# A nanobody against a Sphingomonadaceae ABM domain protein

Target, an ABM domain-containing protein: MAIGAFVTLTPKVGAAAELLERTVDVIADVRTEPGNLMSVTLRDPDQPEKIFLFEIYRDQAAIAAHKVAAHSVEKGPAVHALFGEPLHTAWFETVDWPEDPRS

Starting nanobody: QVQLQESGGGLVQSGGSLRLSCAASRNLNDFFTMGWYRQAPGNQRELVASINFLGDTNYVDSVKGRFTISRDIAENTVYLQMNSLNPEDTAVYYCKGDLVSGFGSYDYWGKGTQVTVSS

A model of the two together, with the target as the first chain:
Amino acid sequence: MAIGAFVTLTPKVGAAAELLERTVDVIADVRTEPGNLMSVTLRDPDQPEKIFLFEIYRDQAAIAAHKVAAHSVEKGPAVHALFGEPLHTAWFETVDWPEDPRS
Amino acid sequence: QVQLQESGGGLVQSGGSLRLSCAASRNLNDFFTMGWYRQAPGNQRELVASINFLGDTNYVDSVKGRFTISRDIAENTVYLQMNSLNPEDTAVYYCKGDLVSGFGSYDYWGKGTQVTVSS
């Protein structure tokens, strides 16, 4: 069973563009983690200042590795500094997830 | 904005029981793992029990069979039922939750509640 996460980011007033830029940069690094199966940065047109992430990790060991990944440790604090409030996450267990990505 | 508040501590005689509560200001499902830690004077803070978002539990050996971690998602509350208490369980008990995302993780701690077990 893979582990799903839906993340909501709310920037400080005036920080939305910088937060988006830094988020896209970090998420590119996250996709290089062997245990990250998918990470996508999303926008809701009705909440244009917020940033959403949809992520799938292989298992709990993948989450543990992610917590200590060099890019998380190095880049995470600058991203967190732009939050107007702590992030929200909803955690899920996958019911179905294809192991073979299609082009 | 993320707040964890412990309650239920106090003074109890050896062999007695206490139930600690940790009220979260967020949906418990925001946290990947929640747990109880304790710190006696002069010691490092140590894990006592944890529960993850799937409901899987873990315990330090010294409390197995005596302590039970549980959660009530509807009440946004995590509990630690402590039975058969002995003076070695005397400590400040802290609730912890971690928020994990594509940016790493951050730990949030309550202020602690004192548990004192008299001989």

Numbering is sequential along each chain, not by an antibody scheme. The binder's CDR1 and CDR2 lie along the target strand spanning His88 to Glu93. CDR3 passes target Lys67 and reaches into a largely nonpolar pocket between helices and strands.

All structures and outcomes here are model predictions, and experiments might show otherwise. Each round modifies the working design, the best so far, and substitutions carry forward only where stated.

## CDR1 and CDR3 around target Trp91

Round 1 changes phenylalanine 32 to asparagine in CDR1 and tyrosine 106 to glutamate in CDR3. The phenylalanine touches target Ile3, Ile63 and Trp91, and the tyrosine target His80. The pair ranks better and is kept. Binder Asn32 stays against target Trp91 and hydrogen-bonds to target Gln60, replacing a bond from binder Asn52; the glutamate still touches His80. Pairing the amides may help, but neither substitution is tested alone.

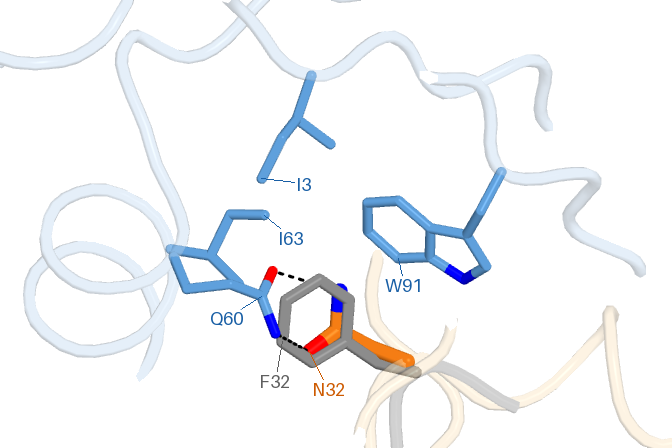
Phenylalanine 32 (gray) to asparagine (orange), with target Ile3, Gln60, Ile63 and Trp91 in blue. These views use one predicted model apiece and draw its polar contacts as dashes; the text follows the consensus of the predictions, so the two can differ.

In CDR3, round 2 takes leucine 99 to phenylalanine and valine 100 to serine. The leucine contacts target Leu87; the valine touches target Lys67 and Trp91, its backbone hydrogen-bonding to Thr89. The modelled interface deteriorates. Phenylalanine retains Leu87, but serine keeps only Trp91, so lost packing may contribute.

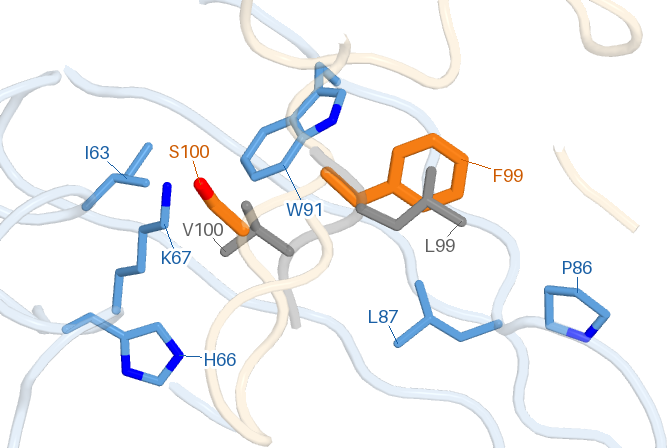
Leucine 99 to phenylalanine and valine 100 to serine, near target Lys67, Leu87 and Trp91.

Round 3 changes phenylalanine 31 to methionine, where CDR1 only grazes target Trp91. It ranks lower. Methionine is equally peripheral, and binder Val2 leaves target Pro86; the local contacts offer no explanation.

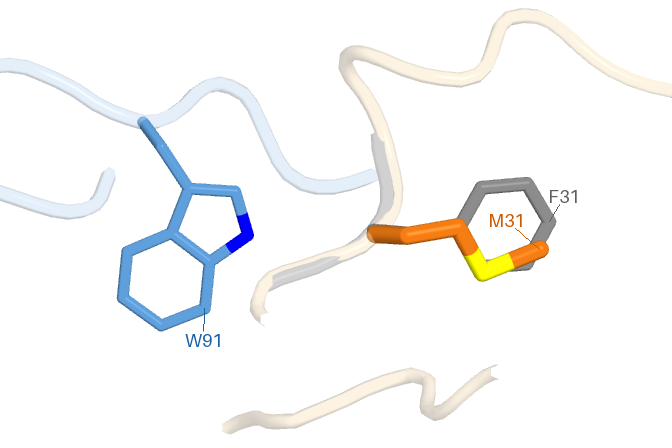
Phenylalanine 31 to methionine, beside target Trp91.

Round 4 combines asparagine 32 to glycine with serine 101 to alanine. The asparagine engages target Gln60 and Trp91; the CDR3 serine touches target Val7 and bonds through its backbone to His66. The result scores far below the working design. Alanine preserves those contacts, whereas glycine loses Gln60 and only brushes Trp91. That implicates glycine, without isolating it.

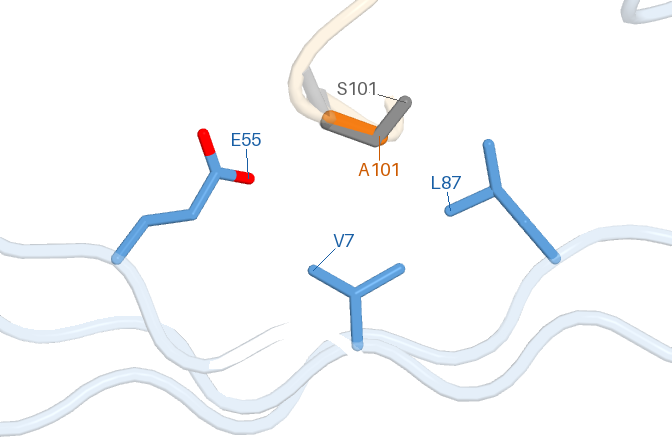
Serine 101 to alanine, with target Val7, Glu55 and Leu87.

Round 5 changes only valine 100 to alanine, shortening the side chain against target Lys67 and Trp91. This is expected to reduce affinity. Like serine, alanine loses the Lys67 contact and the backbone bond to target Thr89, suggesting that valine's branched bulk seats the loop.

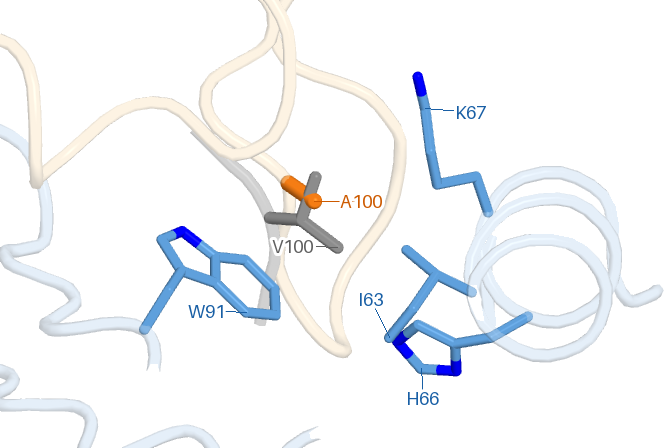
Valine 100 to alanine, among target Ile63, His66, Lys67 and Trp91.

## The pocket at the CDR3 tip

Round 6 changes phenylalanine 103 to arginine, replacing a ring nestled among target Leu9, Thr23, Val26, Leu53, Val79 and Phe83. It ranks far worse. Arginine reaches all but Leu53, so the likely cost is burying a long, positively charged side chain.

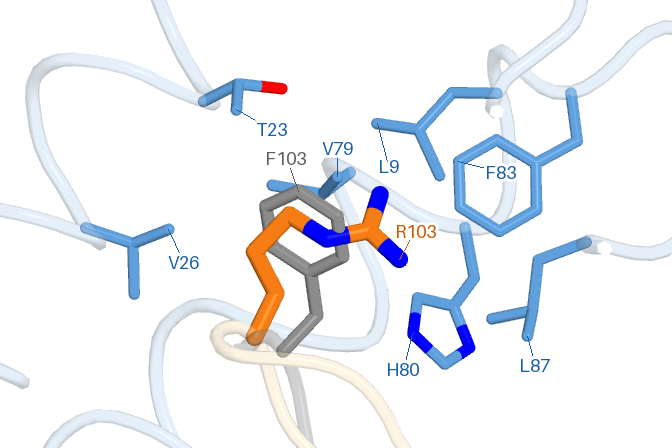
Phenylalanine 103 to arginine, among target Leu9, Thr23, Val26 and Phe83.

In the same pocket, round 7 tries phenylalanine 103 to tyrosine. The ranking hardly moves. Tyrosine keeps target Val79 and Phe83 and trades the rest for Gly76 and Leu87, perhaps shifting to accommodate its hydroxyl.

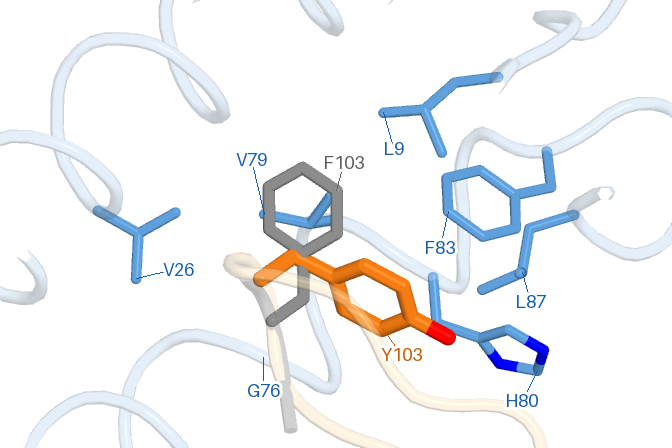
Phenylalanine 103 to tyrosine, with target Gly76, Val79, Phe83 and Leu87.

Round 8 replaces that ring again, taking phenylalanine 103 to histidine. It scores about level with the working design. Histidine loses target Leu53 and Phe83 but hydrogen-bonds to Thr23, which may compensate.

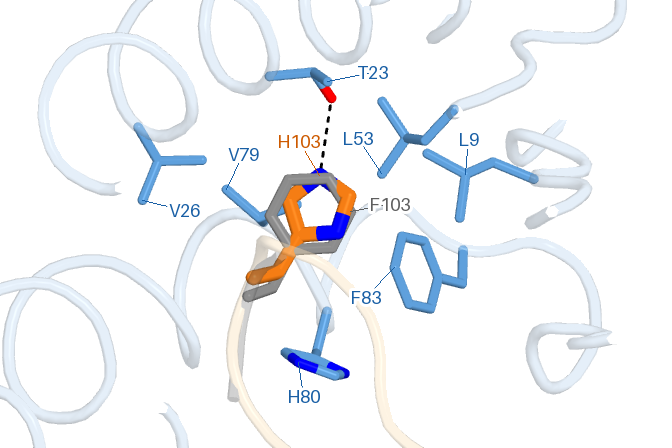
Phenylalanine 103 to histidine, near target Leu9, Thr23, Val26 and Val79.

## The target strand and neighbouring helix

Round 9 changes aspartate 30 to glutamate in CDR1. The aspartate hydrogen-bonds to target His88 and, through its backbone, Trp91. The modelled interface improves, and the substitution stays. Glutamate keeps those bonds, rests against target His88 and Thr89, and bonds to the Thr89 backbone. Its extra reach apparently outweighs the loss of binder Val100's bond to that threonine.

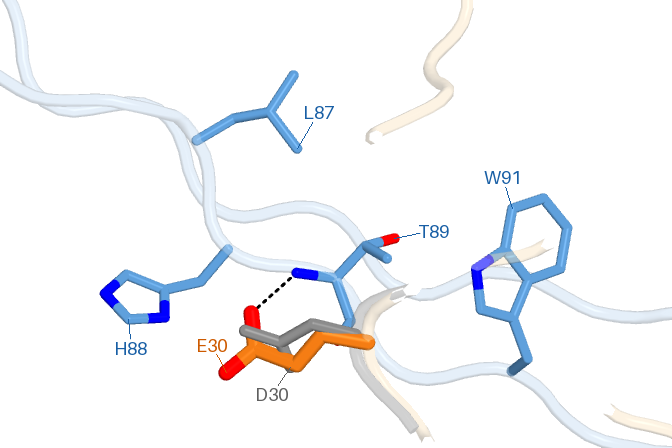
Aspartate 30 to glutamate, along target His88, Thr89 and Trp91.

Round 10 takes threonine 33 to arginine, where CDR1 skims target Gln60. The design ranks worse. Arginine finds no stable partner and binder Phe53 loses contact with target Gln60, so the added bulk may disturb neighbouring CDR2.

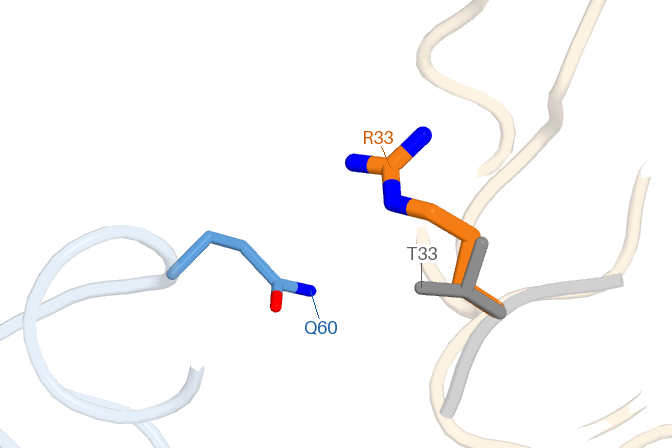
Threonine 33 to arginine, near target Gln60.

Round 11 changes tyrosine 108 to tryptophan, where CDR3 lightly meets target Pro86. Predicted affinity is essentially unchanged. The larger ring lies against the proline, but this peripheral contact seems to add little.

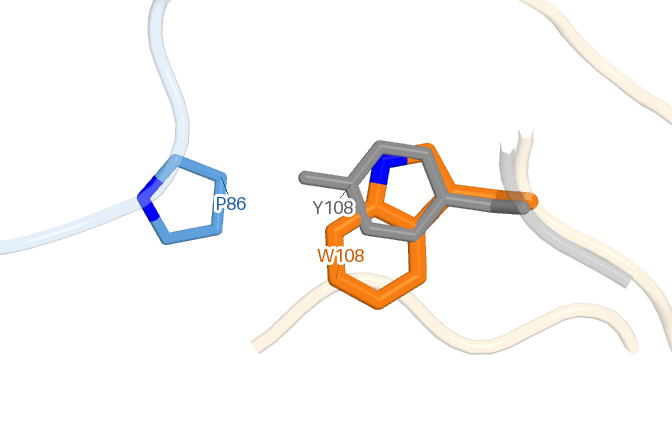
Tyrosine 108 to tryptophan, beside target Pro86.

Round 12 pairs asparagine 32 to serine with serine 105 to alanine. The asparagine engages target Gln60 and Trp91, and the CDR3 serine touches target Lys67. Together they rank lower. Alanine keeps its contact, while binder Ser32 switches its hydrogen bond to target Lys67, and binder Phe53 leaves target Gln60 and Phe92. Serine may be too short to reach Gln60, though either substitution could be responsible.

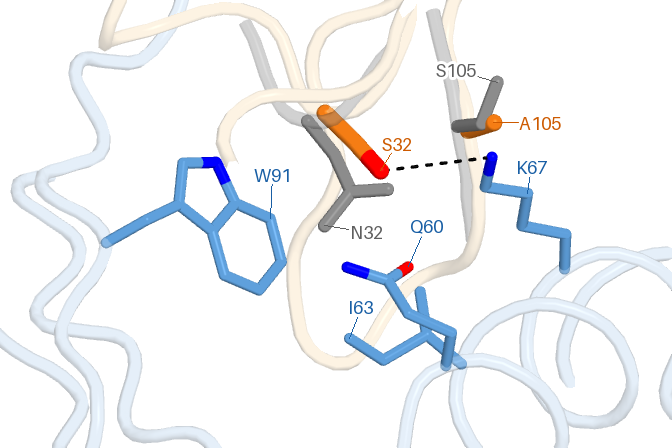
Asparagine 32 to serine and serine 105 to alanine, with target Gln60, Lys67 and Trp91.

Round 13 changes aspartate 98 to glutamate at CDR3's salt bridge with target Lys67. It ranks about the same. The bridge persists, suggesting that either length can place the charge.

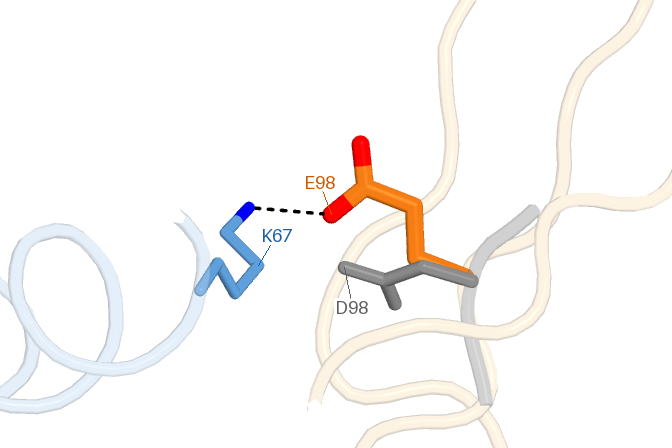
Aspartate 98 to glutamate, beside target Lys67.

Round 14 takes glutamate 30 to glutamine and aspartate 98 to phenylalanine, replacing the acids that engage the target strand and Lys67, respectively. The modelled interface deteriorates sharply. Glutamine loses target Thr89, phenylalanine touches Lys67 without pairing its charge, and binder Arg26 loses its hydrogen bonds to the target. Binder Asp107 now bridges to the lysine, apparently without compensating. Either substitution, or both, may be costly.

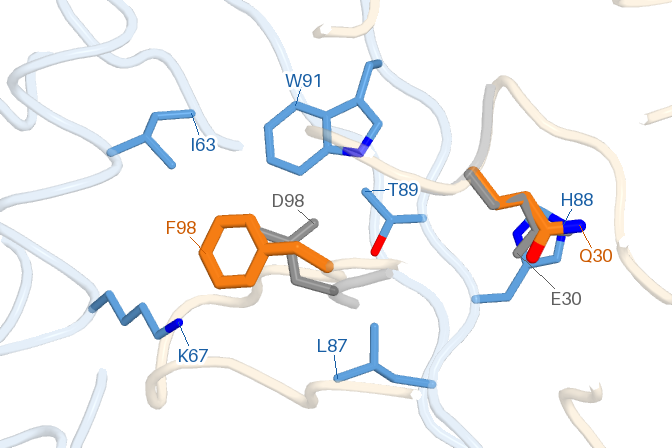
Glutamate 30 to glutamine and aspartate 98 to phenylalanine, with target Lys67, His88 and Thr89.

Round 15 changes leucine 99 to tryptophan at the contact with target Leu87. A large reduction in affinity is expected. Tryptophan adds a bond to the Leu87 backbone, but binder Ser101 leaves target Val7, and binder Asn52 and Phe53 leave target Gln60. The bulky ring probably shifts how the loops sit.

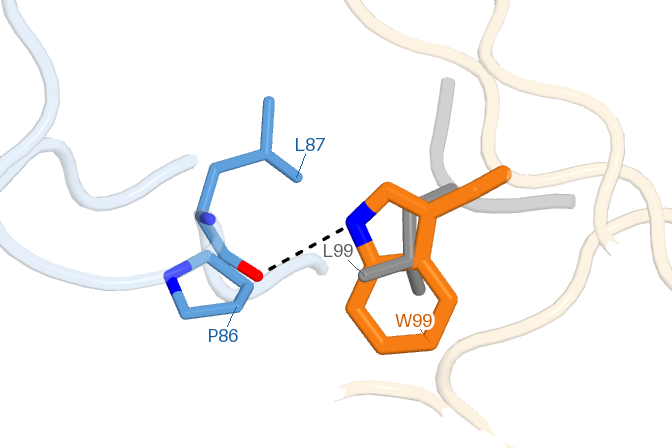
Leucine 99 to tryptophan, near target Pro86 and Leu87.

## The pocket walls and interface rim

Round 16 changes phenylalanine 103 to glutamate; in the working design, the ring's pocket contacts now include target His80. The ranking holds roughly steady. Glutamate touches target Thr23, Val26 and Val79 and, like histidine, hydrogen-bonds to Thr23. That may offset lost packing, though it hardly explains why a charge is tolerated here.

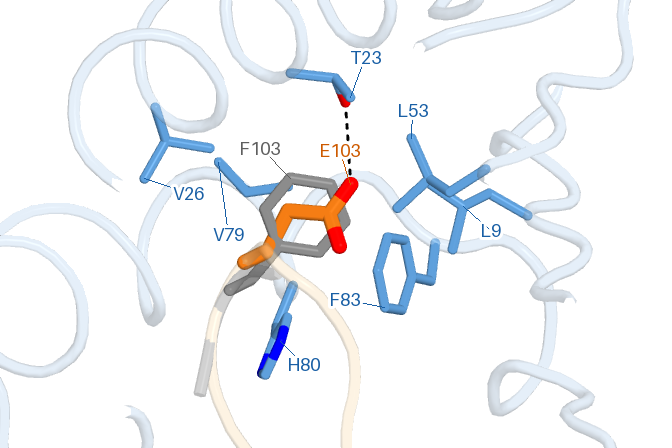
Phenylalanine 103 to glutamate, with target Thr23, Val26 and Val79.

Round 17 starts from the same pocket contacts and takes phenylalanine 103 to isoleucine. It ranks higher and becomes the working design. Isoleucine gives up target Leu9 and Leu53, keeps the other contacts and adds Gly76, while binder Val100 regains its bond to target Thr89. A compact, branched shape may suit the helical walls better.

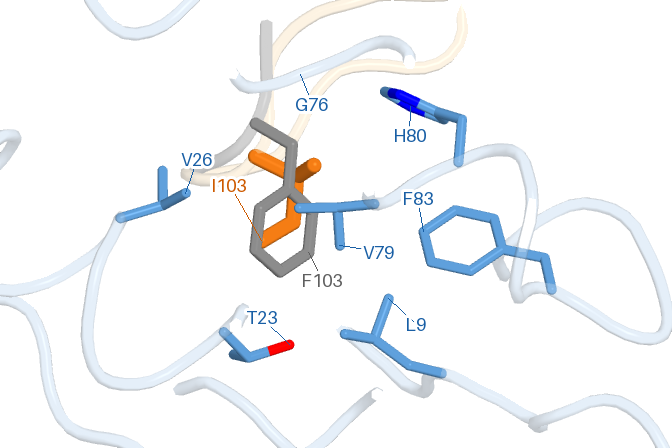
Phenylalanine 103 to isoleucine, among target Val26, Gly76, Val79 and His80.

Round 18 changes threonine 33 to valine at the glancing contact with target Gln60. Little change in affinity is predicted. Valine stays just as marginal, so the hydroxyl seems dispensable.

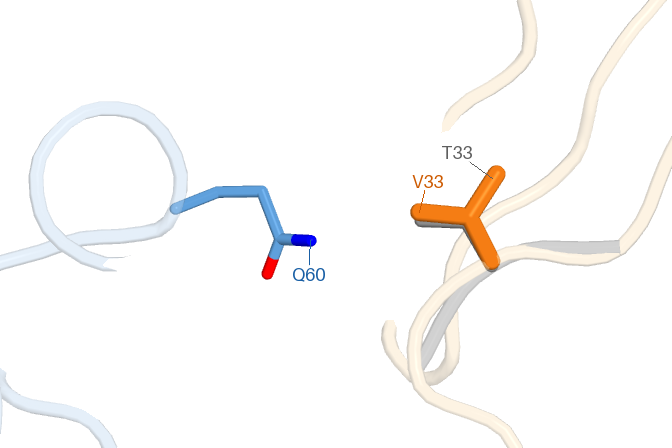
Threonine 33 to valine, near target Gln60.

Round 19 takes tyrosine 108 to phenylalanine, altering the ring that grazes target Pro86. The designs rank about equally. Phenylalanine settles against the proline, as tryptophan does, again suggesting little to gain there.

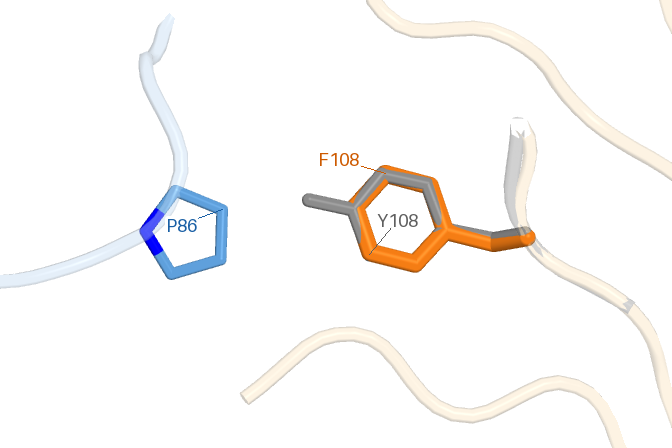
Tyrosine 108 to phenylalanine, beside target Pro86.

## The whole interface

The best design, from round 17, carries Glu30, Asn32, Ile103 and Glu106. It ranks far better than the start, and its interface is predicted with confidence.

Final nanobody: QVQLQESGGGLVQSGGSLRLSCAASRNLNEFNTMGWYRQAPGNQRELVASINFLGDTNYVDSVKGRFTISRDIAENTVYLQMNSLNPEDTAVYYCKGDLVSGIGSEDYWGKGTQVTVSS

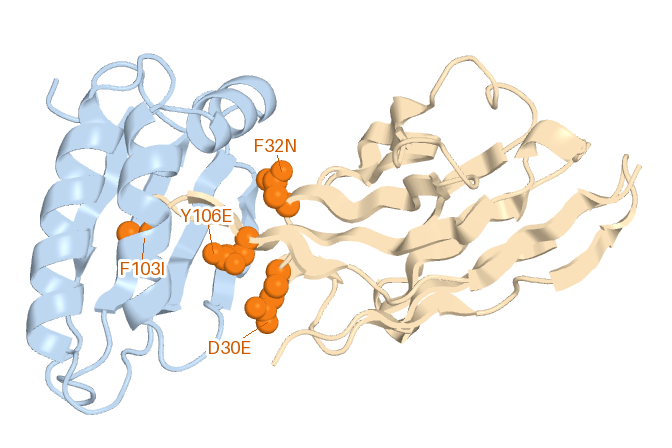
The final complex, with the target pale blue, the binder pale orange and substituted side chains as orange spheres.

In CDR1, the predictions favor polar side chains with enough reach: binder Glu30 for target His88 and Thr89, and probably binder Asn32 for target Gln60, although its benefit is never separated from that of binder Glu106. In CDR3, they favor an acid at 98 facing target Lys67, medium-sized nonpolar residues at 99 and 100 against target Leu87 and Trp91, and isoleucine at 103, in a pocket that also tolerates several aromatic and polar alternatives.

They disfavor arginine at binder positions 33 and 103, tryptophan at 99, methionine at 31 and a smaller residue at 100. Shrinking binder Asn32 or removing the acids at 30 and 98 also looks unfavorable, on the evidence of paired substitutions only. Extra packing against target Pro86 brings no clear predicted gain.